User: The target is 6-carboxy-5,6,7,8-tetrahydropterin synthase from Vibrio.

Target sequence: MKTAMYIDDLTAIDFSVYDGTDIKGDSISLSVMVTGEENETGMISDFGKIKPKLKFICDEEVDHRLVCDSRYLTVDNDRSAGEFPVSGGIIHAQGPSVMFCAIPMVSEDYVADIKHYLITKFCQAMPEFEFEIELTRSTTASFQYNHGLKLHDGNCQRIIHGHSSDLEIQINGQTCPKHHDWMAANLNGKHFFNANDVAVGEERTTVRYSASQGDFEVQIPNQLVEIVQGEPSIENISKHIAVLVKDLNPDAHSVRVKVSEGLSKGAVTLA

Starting nanobody, numbered sequentially along the chain: DVQLQASGGGSVQAGGSLRLSCVASQNIVIFKSMGWYRQVPGSQRERVALIAPDYIDYAGSVEGRFTISRDNAKNSIYLQMNNLKPEDSAVYYCRALLYREYWGQGTQVTVSS

This is the structural model for those sequences.
Amino acid sequence: MKTAMYIDDLTAIDFSVYDGTDIKGDSISLSVMVTGEENETGMISDFGKIKPKLKFICDEEVDHRLVCDSRYLTVDNDRSAGEFPVSGGIIHAQGPSVMFCAIPMVSEDYVADIKHYLITKFCQAMPEFEFEIELTRSTTASFQYNHGLKLHDGNCQRIIHGHSSDLEIQINGQTCPKHHDWMAANLNGKHFFNANDVAVGEERTTVRYSASQGDFEVQIPNQLVEIVQGEPSIENISKHIAVLVKDLNPDAHSVRVKVSEGLSKGAVTLA
Amino acid sequence: DVQLQASGGGSVQAGGSLRLSCVASQNIVIFKSMGWYRQVPGSQRERVALIAPDYIDYAGSVEGRFTISRDNAKNSIYLQMNNLKPEDSAVYYCRALLYREYWGQGTQVTVSS
């Protein structure tokens, strides 16, 4: 007889990943099963004790980072720089090493590599237990995006991290599949930045900023950059989408945009 | 800073044709949309044509007669205006949308009866 404790939807992990062809944002939910010896009270572990520790590891090791194979990174003390060949050019990124999650990327699906990495970290932190992890993606996401929030005092300041997003568009109270599909296709894979932070060159856009974690810089092919008014928070991304929808539909009486930032949260704009 | 230069206006008889050009100072791939607007004195500017990636729209009054096109290599958009009518007489403006609007200087189109 074998017994394990489980925690469904322990945490959400939002990240960017270089998959060998593109940098994309993604959002996954983590569930875990824990096997170990029962203590004198008949428990493998206390949920109030193990859950925060596992969440902390996810937050510190993967969440809000650019996941990539270490072969793409050059590390100099606490700073890292990477070059990522993508469709239409090369993305250059540099900043504090904490903005990256360097792992061996050997699987066809990067989710499997992240799972293996997290199991290793869990086992290192709590060798008395065995762990099984399930990582679940959204099945309804309309697009994926990357961004960084210069003015954020926490990990959202990291210049490349991302999310999967659900998108809903209503024009004059009616859903509009044509505009939804166009918008989702047009935004997918983009890096969102404040107009005040970009320097648009002939082929690439440069973004540099300093925040509490250090100095960040990226150079991204122009076609992969989405320039917005203000910080690229989900609120301002929803406003940006509403502006674009109104531009395509100048006679619209109302536009409603609902867009998620990862799983089960986001913003709504009524224009 | 983004600059747009419109050209190709002029005078033509009704039923004639003109081709407007708009050249941008930056790579036009960054714009969300570009388009042509026109204005007669005392009226609001009206949109004539809009072009975005895989998306084109025309005002009803010009549909079938005008064609908007885009050339990324030349950083340009064009408006081919066929079967011109006197009511098409206006100053024509090139517009680009990024995070805000950018406008070119107008080019006069005059269609005689």

Model: All structures and changes in binding here come from prediction, not from measurement.

User: What do L50I and Y55H do in the binder's CDR2?

Model: Computed binding goes down. Binder Y55 lies against target W182 and L248, whereas histidine keeps only L248, and I50 loses leucine's faint touch on L248. Elsewhere, binder I30 leaves target V200 and N222, and binder R47 loses its hydrogen bond to the target's D247 backbone. The disturbance seems to spread beyond CDR2, and the starting design remains the parent.

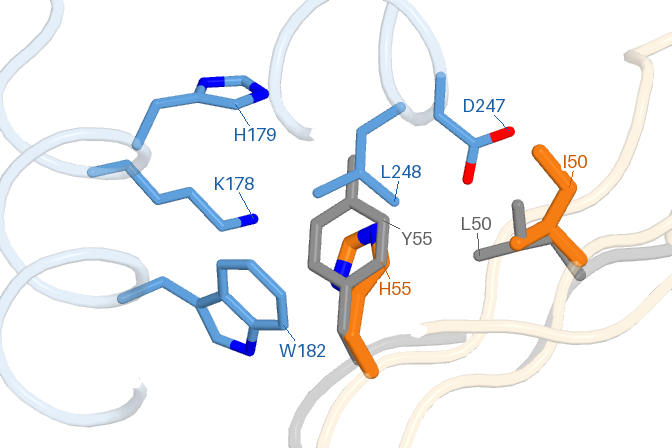
Y55H and L50I near target W182, D247 and L248, with old side chains gray, new ones orange and target residues blue. Each close-up shows one of several predicted models, with close polar atoms joined by dashes; the text goes by what most predictions agree on, which may be fewer bonds.

User: What about Q26A in CDR1 with L97N in CDR3?

Model: This mutant is expected to be a weaker binder, so the parent stays. Alanine gives up glutamine's light contact with target V200. Binder L97 rests against target D247, and asparagine hydrogen-bonds to it instead. That bond may not repay the cost of shedding water and losing nonpolar surface.

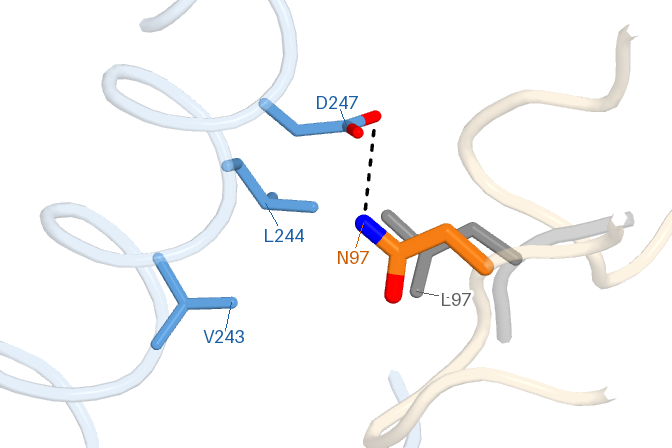
L97N beside target V243, L244 and D247.

User: And D54G with Y55T, both in CDR2?

Model: The pair is a predicted gain and becomes the parent. The contacts don't explain it: glycine loses aspartate's slight touch on target W182, while threonine only grazes W182 and gives up tyrosine's contact with target L248. Glycine might let the loop turn more easily, but neither edit can be credited alone.

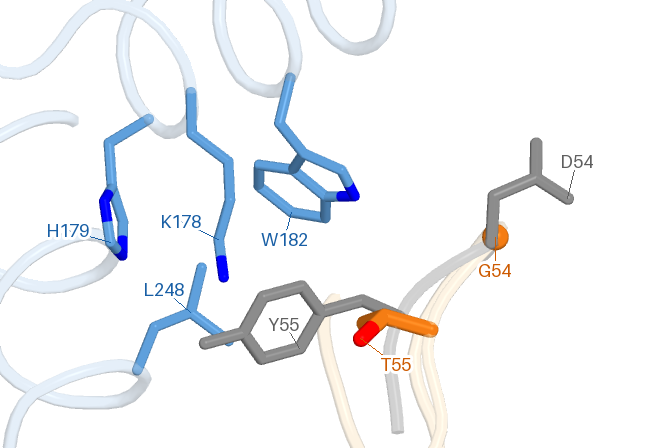
Y55T and D54G near target W182 and L248.

User: How does I30F in CDR1 fare with P53K in CDR2?

Model: The modelled interaction gets much weaker, and neither edit is kept. Binder I30 contacts target V200 and N222, while phenylalanine trades N222 for V225 and I227. Binder K53 retains the backbone hydrogen bond to target W182 and adds one to N186. These contacts don't account for the loss, though the ring may be too bulky or the loop may need proline's rigidity.

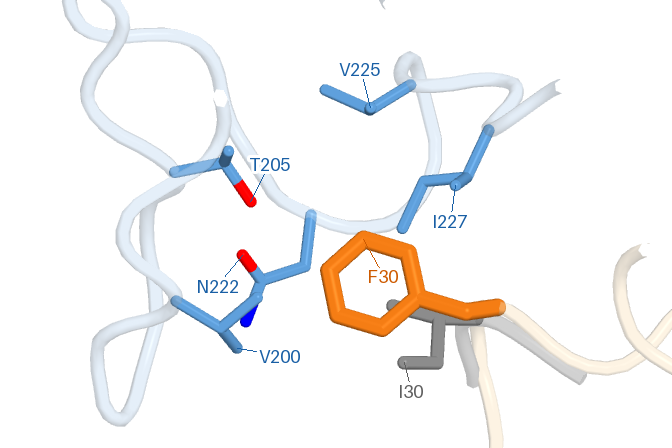
I30F among target V200, N222, V225 and I227.

User: What happens with T55S in CDR2 and Y99K in CDR3?

Model: They bring a large predicted loss, and the parent stands. The mutant cannot be placed reliably on the target, so its contacts are unknown. In the parent, T55 only brushes target W182, while Y99 covers target A195, I227, V228 and Q229. A charged lysine plausibly suits that mostly nonpolar patch poorly.

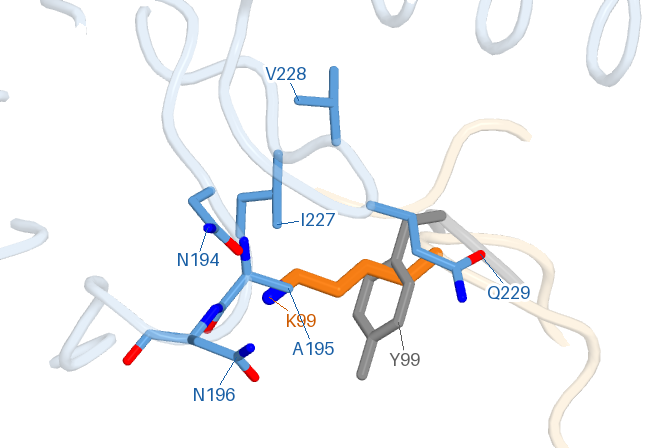
Y99K near target A195, I227, V228 and Q229, with the mutant laid onto the parent's pose.

User: How about I30Y and K32N in CDR1?

Model: Computed binding falls sharply, so both are dropped. Tyrosine keeps target N222 but loses V200. Asparagine stays against target L244, but replaces lysine's salt bridge to target E226 with a hydrogen bond and loses the bond to N186. Binder N27, L98 and Y99 also let go of target E202, I227 and Q229, respectively. As with phenylalanine, a ring at binder position 30 may fit badly.

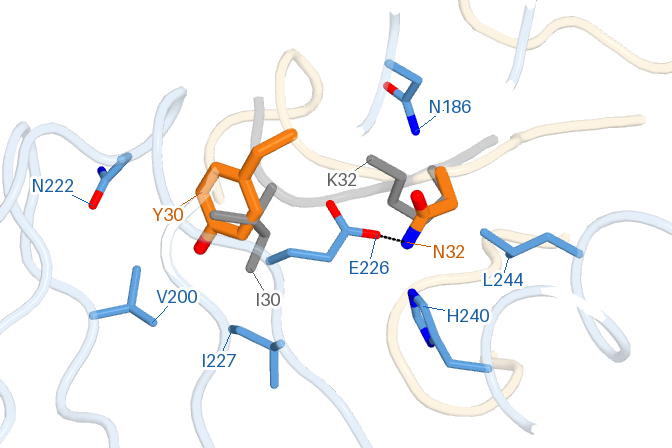
K32N and I30Y near target N186, V200, N222, E226 and L244.

User: What do V29I and K32D do in that loop?

Model: Predicted binding is about the same, and the parent is retained. Isoleucine meets target N222 and Q223 just as valine does. Aspartate keeps target L244 but loses the N186 bond and the E226 salt bridge, putting a like charge beside E226. It also ends lysine's closeness to the positive target K190, which may compensate. The salt bridge therefore looks dispensable, at least in this pair.

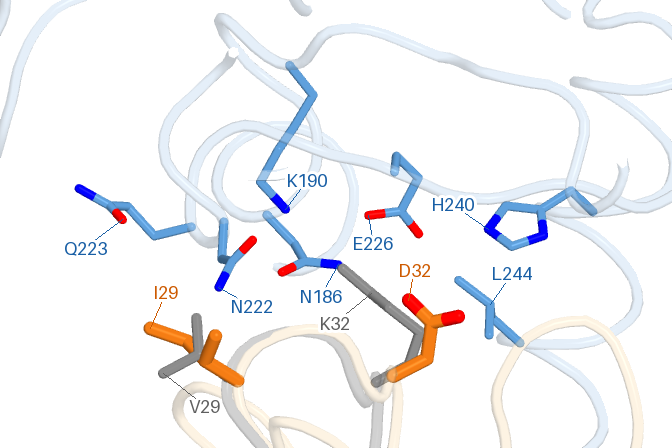
K32D and V29I near target K190, N222, Q223, E226 and L244.

User: And P53Q in CDR2 with Y99T in CDR3?

Model: They are expected to hurt and are not carried forward. Glutamine preserves the backbone bond to target W182 and adds contact with N186. Threonine holds target I227, V228 and Q229 but falls short of tyrosine's reach to A195. Binder I30 also shifts from target N222 to I227, and binder K32 meets target H240. Lost coverage or lost proline rigidity could be responsible.

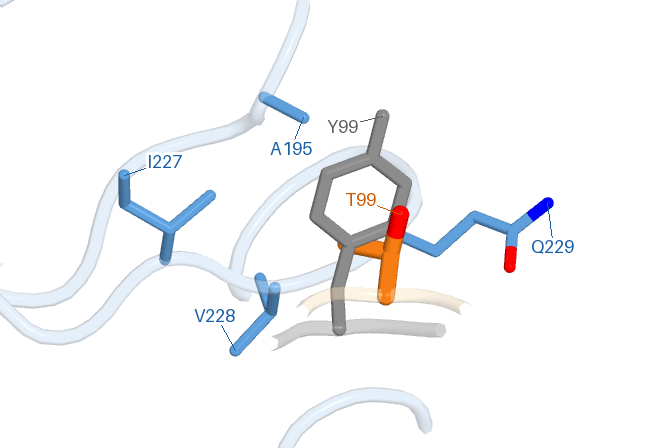
Y99T beside target A195, I227, V228 and Q229.

User: What comes of R95N and Y99S in CDR3?

Model: This mutant is expected to be a far weaker binder, leaving the parent in place. No trustworthy pose emerges. The edits remove both the arginine that forms a salt bridge with target D247 and the ring covering target A195 and I227 through Q229, probably depriving CDR3 of much of its grip.

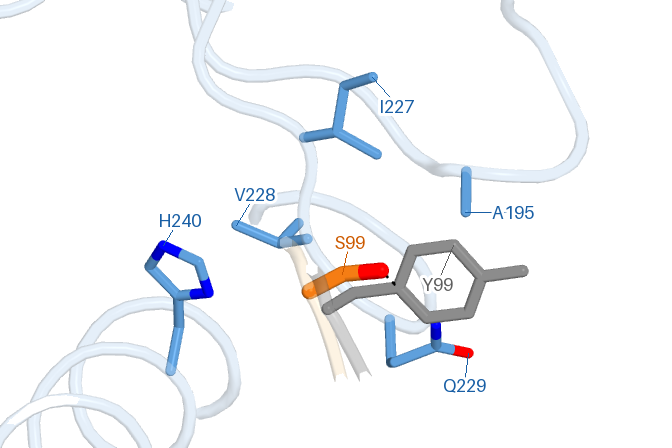
Y99S near target A195, I227, V228 and Q229.

User: What about A52G and T55D in CDR2?

Model: The modelled interaction gets weaker, so the parent is unchanged. Both original residues lightly touch target W182. Glycine has no lasting contact, aspartate forms a salt bridge with target K178, and binder P53 settles against W182. An exposed salt bridge may be worth little, and another glycine may loosen the loop too much.

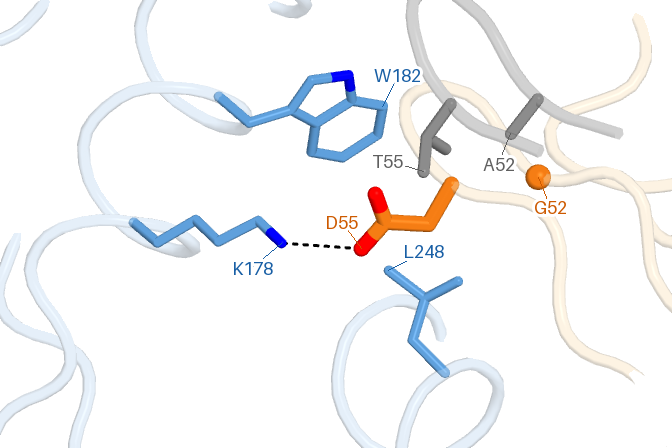
T55D and A52G near target K178, W182 and L248.

User: How does T55I in CDR2 do with Y99L in CDR3?

Model: It is a predicted loss, and neither edit stays. Isoleucine turns threonine's faint touch into contact with target W182 and L248, and leucine reaches the same target residues as tyrosine. Binder I30 moves from target N222 to I227, while binder K32 leaves target K190, meets H240 and bonds to the I227 backbone. These contacts offer no clear cause, although leucine may cover the patch less well than a flat ring.

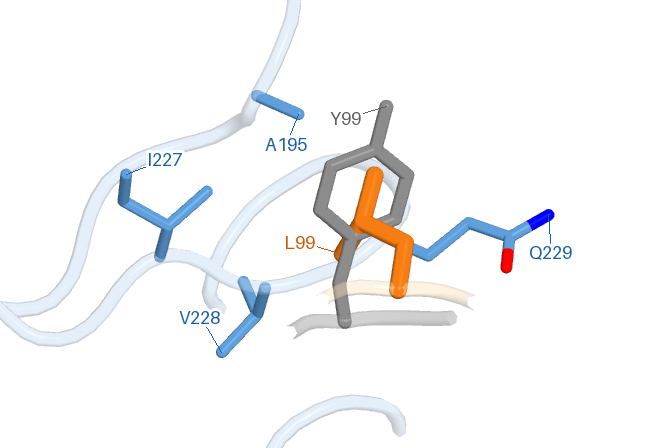
Y99L against target A195, I227, V228 and Q229.

User: And L50I in CDR2 with R95A in CDR3?

Model: Computed binding drops steeply, with no dependable pose, and the parent holds. Binder L50 only skims target D247 and L248, whereas alanine removes R95's salt bridge to D247. Both mutants lacking this arginine fare very badly, suggesting it is an anchor, though each carries another edit.

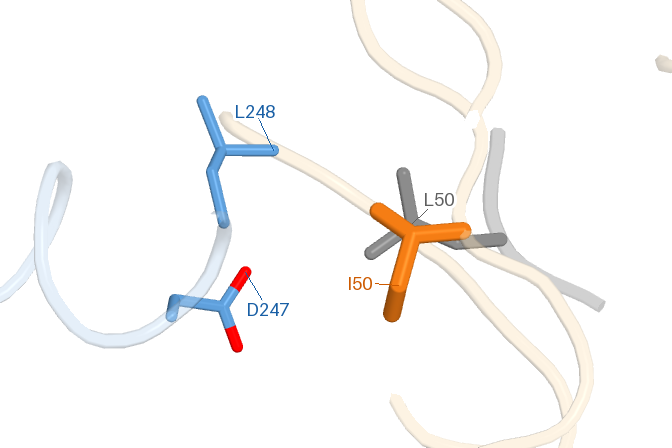
L50I near target D247 and L248.

User: What do L50F and T55K do in CDR2?

Model: They are expected to help, and this mutant becomes the parent. Phenylalanine sits against target L248, which leucine hardly reaches. Lysine also lies against L248, in place of threonine's brush with W182, and binder L97 gains target V243. The ring and lysine's long carbon chain probably cover this nonpolar part of the helix better, though their contributions can't be separated.

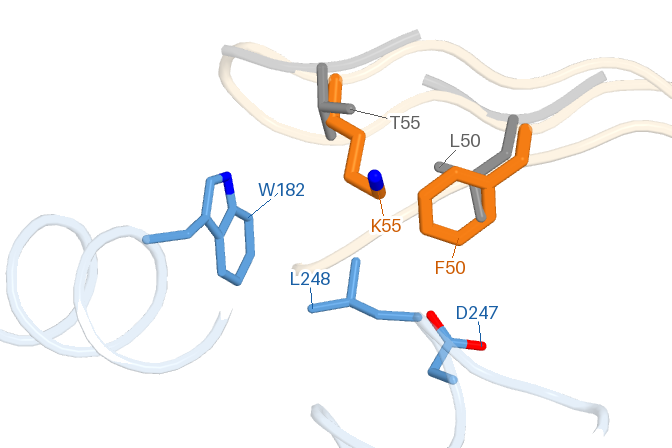
T55K and L50F around target W182, D247 and L248.

User: How about I30L in CDR1 with L98I in CDR3?

Model: The modelled interaction gets stronger, and both edits join the parent. Binder L30 keeps isoleucine's contacts with target V200 and N222 and adds V225 and I227, while binder position 98 stays against I227. Leucine branches farther from the backbone, which may let it fill this largely nonpolar site without a ring's bulk. L98I could contribute too.

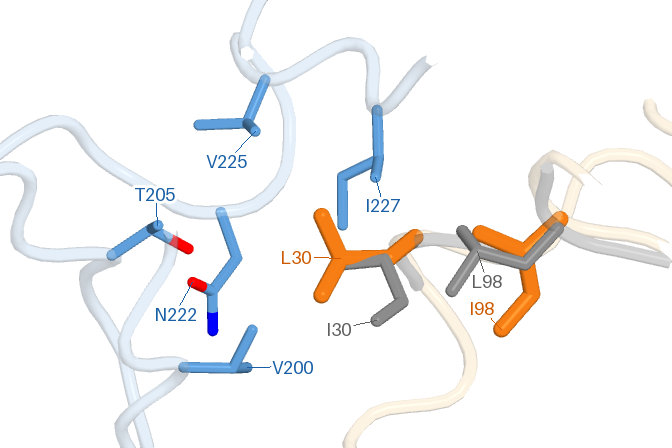
I30L and L98I near target V200, N222, V225 and I227.

User: What happens with F50I and A52G in CDR2?

Model: The predicted loss is large, so both are discarded. Isoleucine only grazes target D247 and L248, and glycine swaps a faint touch on W182 for one on L248. Binder P53 loses its backbone bond to target W182 and meets N186, while binder L97 leaves target V243. Binder K55 gains hydrogen bonds to target N249 and the L248 backbone, apparently too little to offset the shifted loop.

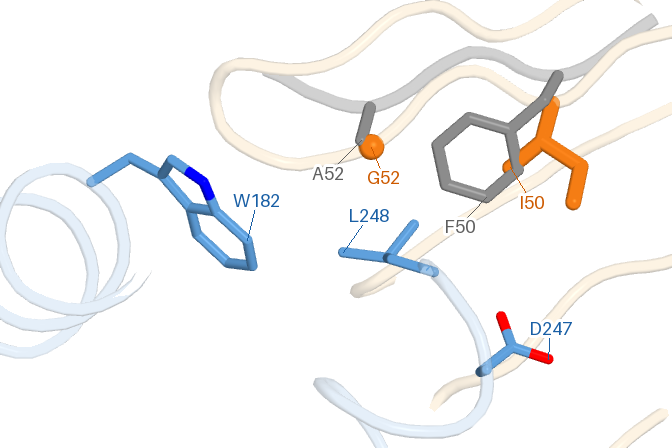
F50I and A52G near target W182, D247 and L248.

User: And F50I with R100Q in CDR3?

Model: Computed binding goes down, and the parent stays. Binder position 100 has no lasting target contact as either residue. Isoleucine again has only a slight hold on target L248, so losing the ring is the likelier cause, even though binder A52 moves against target W182.

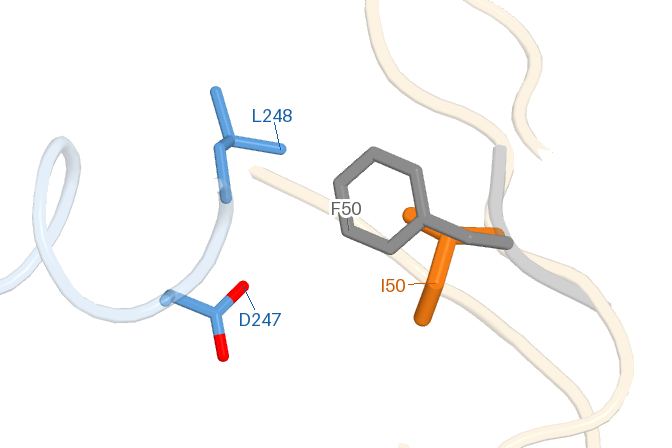
F50I beside target D247 and L248.

User: What about F50I with D57E in CDR2?

Model: This mutant is expected to be a weaker binder and is set aside. Neither acid at binder position 57 steadily contacts the target, and isoleucine merely skims target D247 and L248. Every mutant with F50I loses ground, which supports a role for the ring against L248.

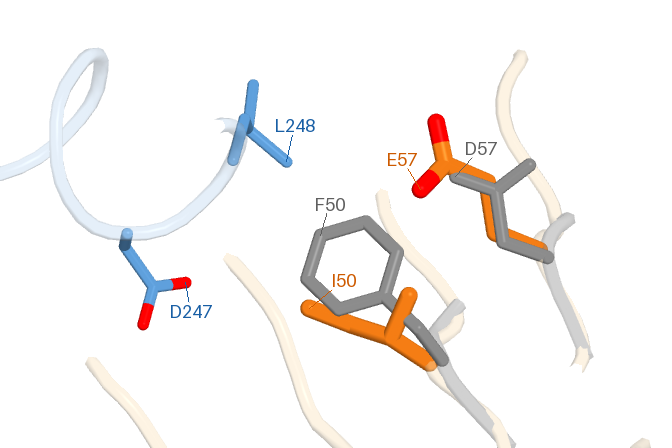
F50I and D57E near target D247 and L248.

User: Which design is best overall, and what does this target want?

Model: The best carries I30L, L50F, D54G, T55K and L98I, with K55 replacing the original tyrosine by way of threonine. It has a confidently modelled interface and is expected to be a much stronger binder than the starting design.

Its sequence: DVQLQASGGGSVQAGGSLRLSCVASQNIVLFKSMGWYRQVPGSQRERVAFIAPGKIDYAGSVEGRFTISRDNAKNSIYLQMNNLKPEDSAVYYCRALIYREYWGQGTQVTVSS

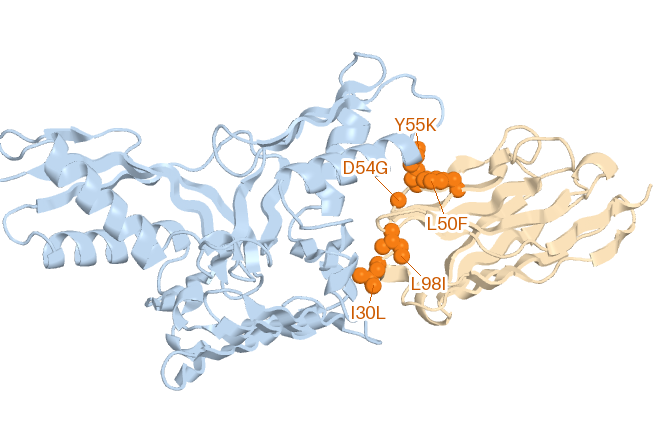
The final complex, with the target pale blue, the binder pale orange and side chains that differ from the start as orange spheres.

The predictions favor a binder that surrounds target D247, with a salt bridge from R95, hydrogen bonds from S33 and R47, and nonpolar contact from L97. Beside it, target L248 suits a ring at binder position 50 and the long side chain of K55. Binder P53 holds target W182, with A52 and G54 on either side.

On the target's strands and nearby loops, the predictions favor leucine at binder position 30 against V200, N222, V225 and I227, an aliphatic residue at 98 against I227, and tyrosine at 99 across A195 and I227 through Q229. Binder positions 29 and 32 appear more tolerant.

Since the edits come in pairs, the cautions are inferences: avoid replacing the binder's R95, Y99 or P53, and avoid a ring at 30, isoleucine at 50 or glycine at 52. An added hydrogen bond or salt bridge does not by itself assure better predicted binding.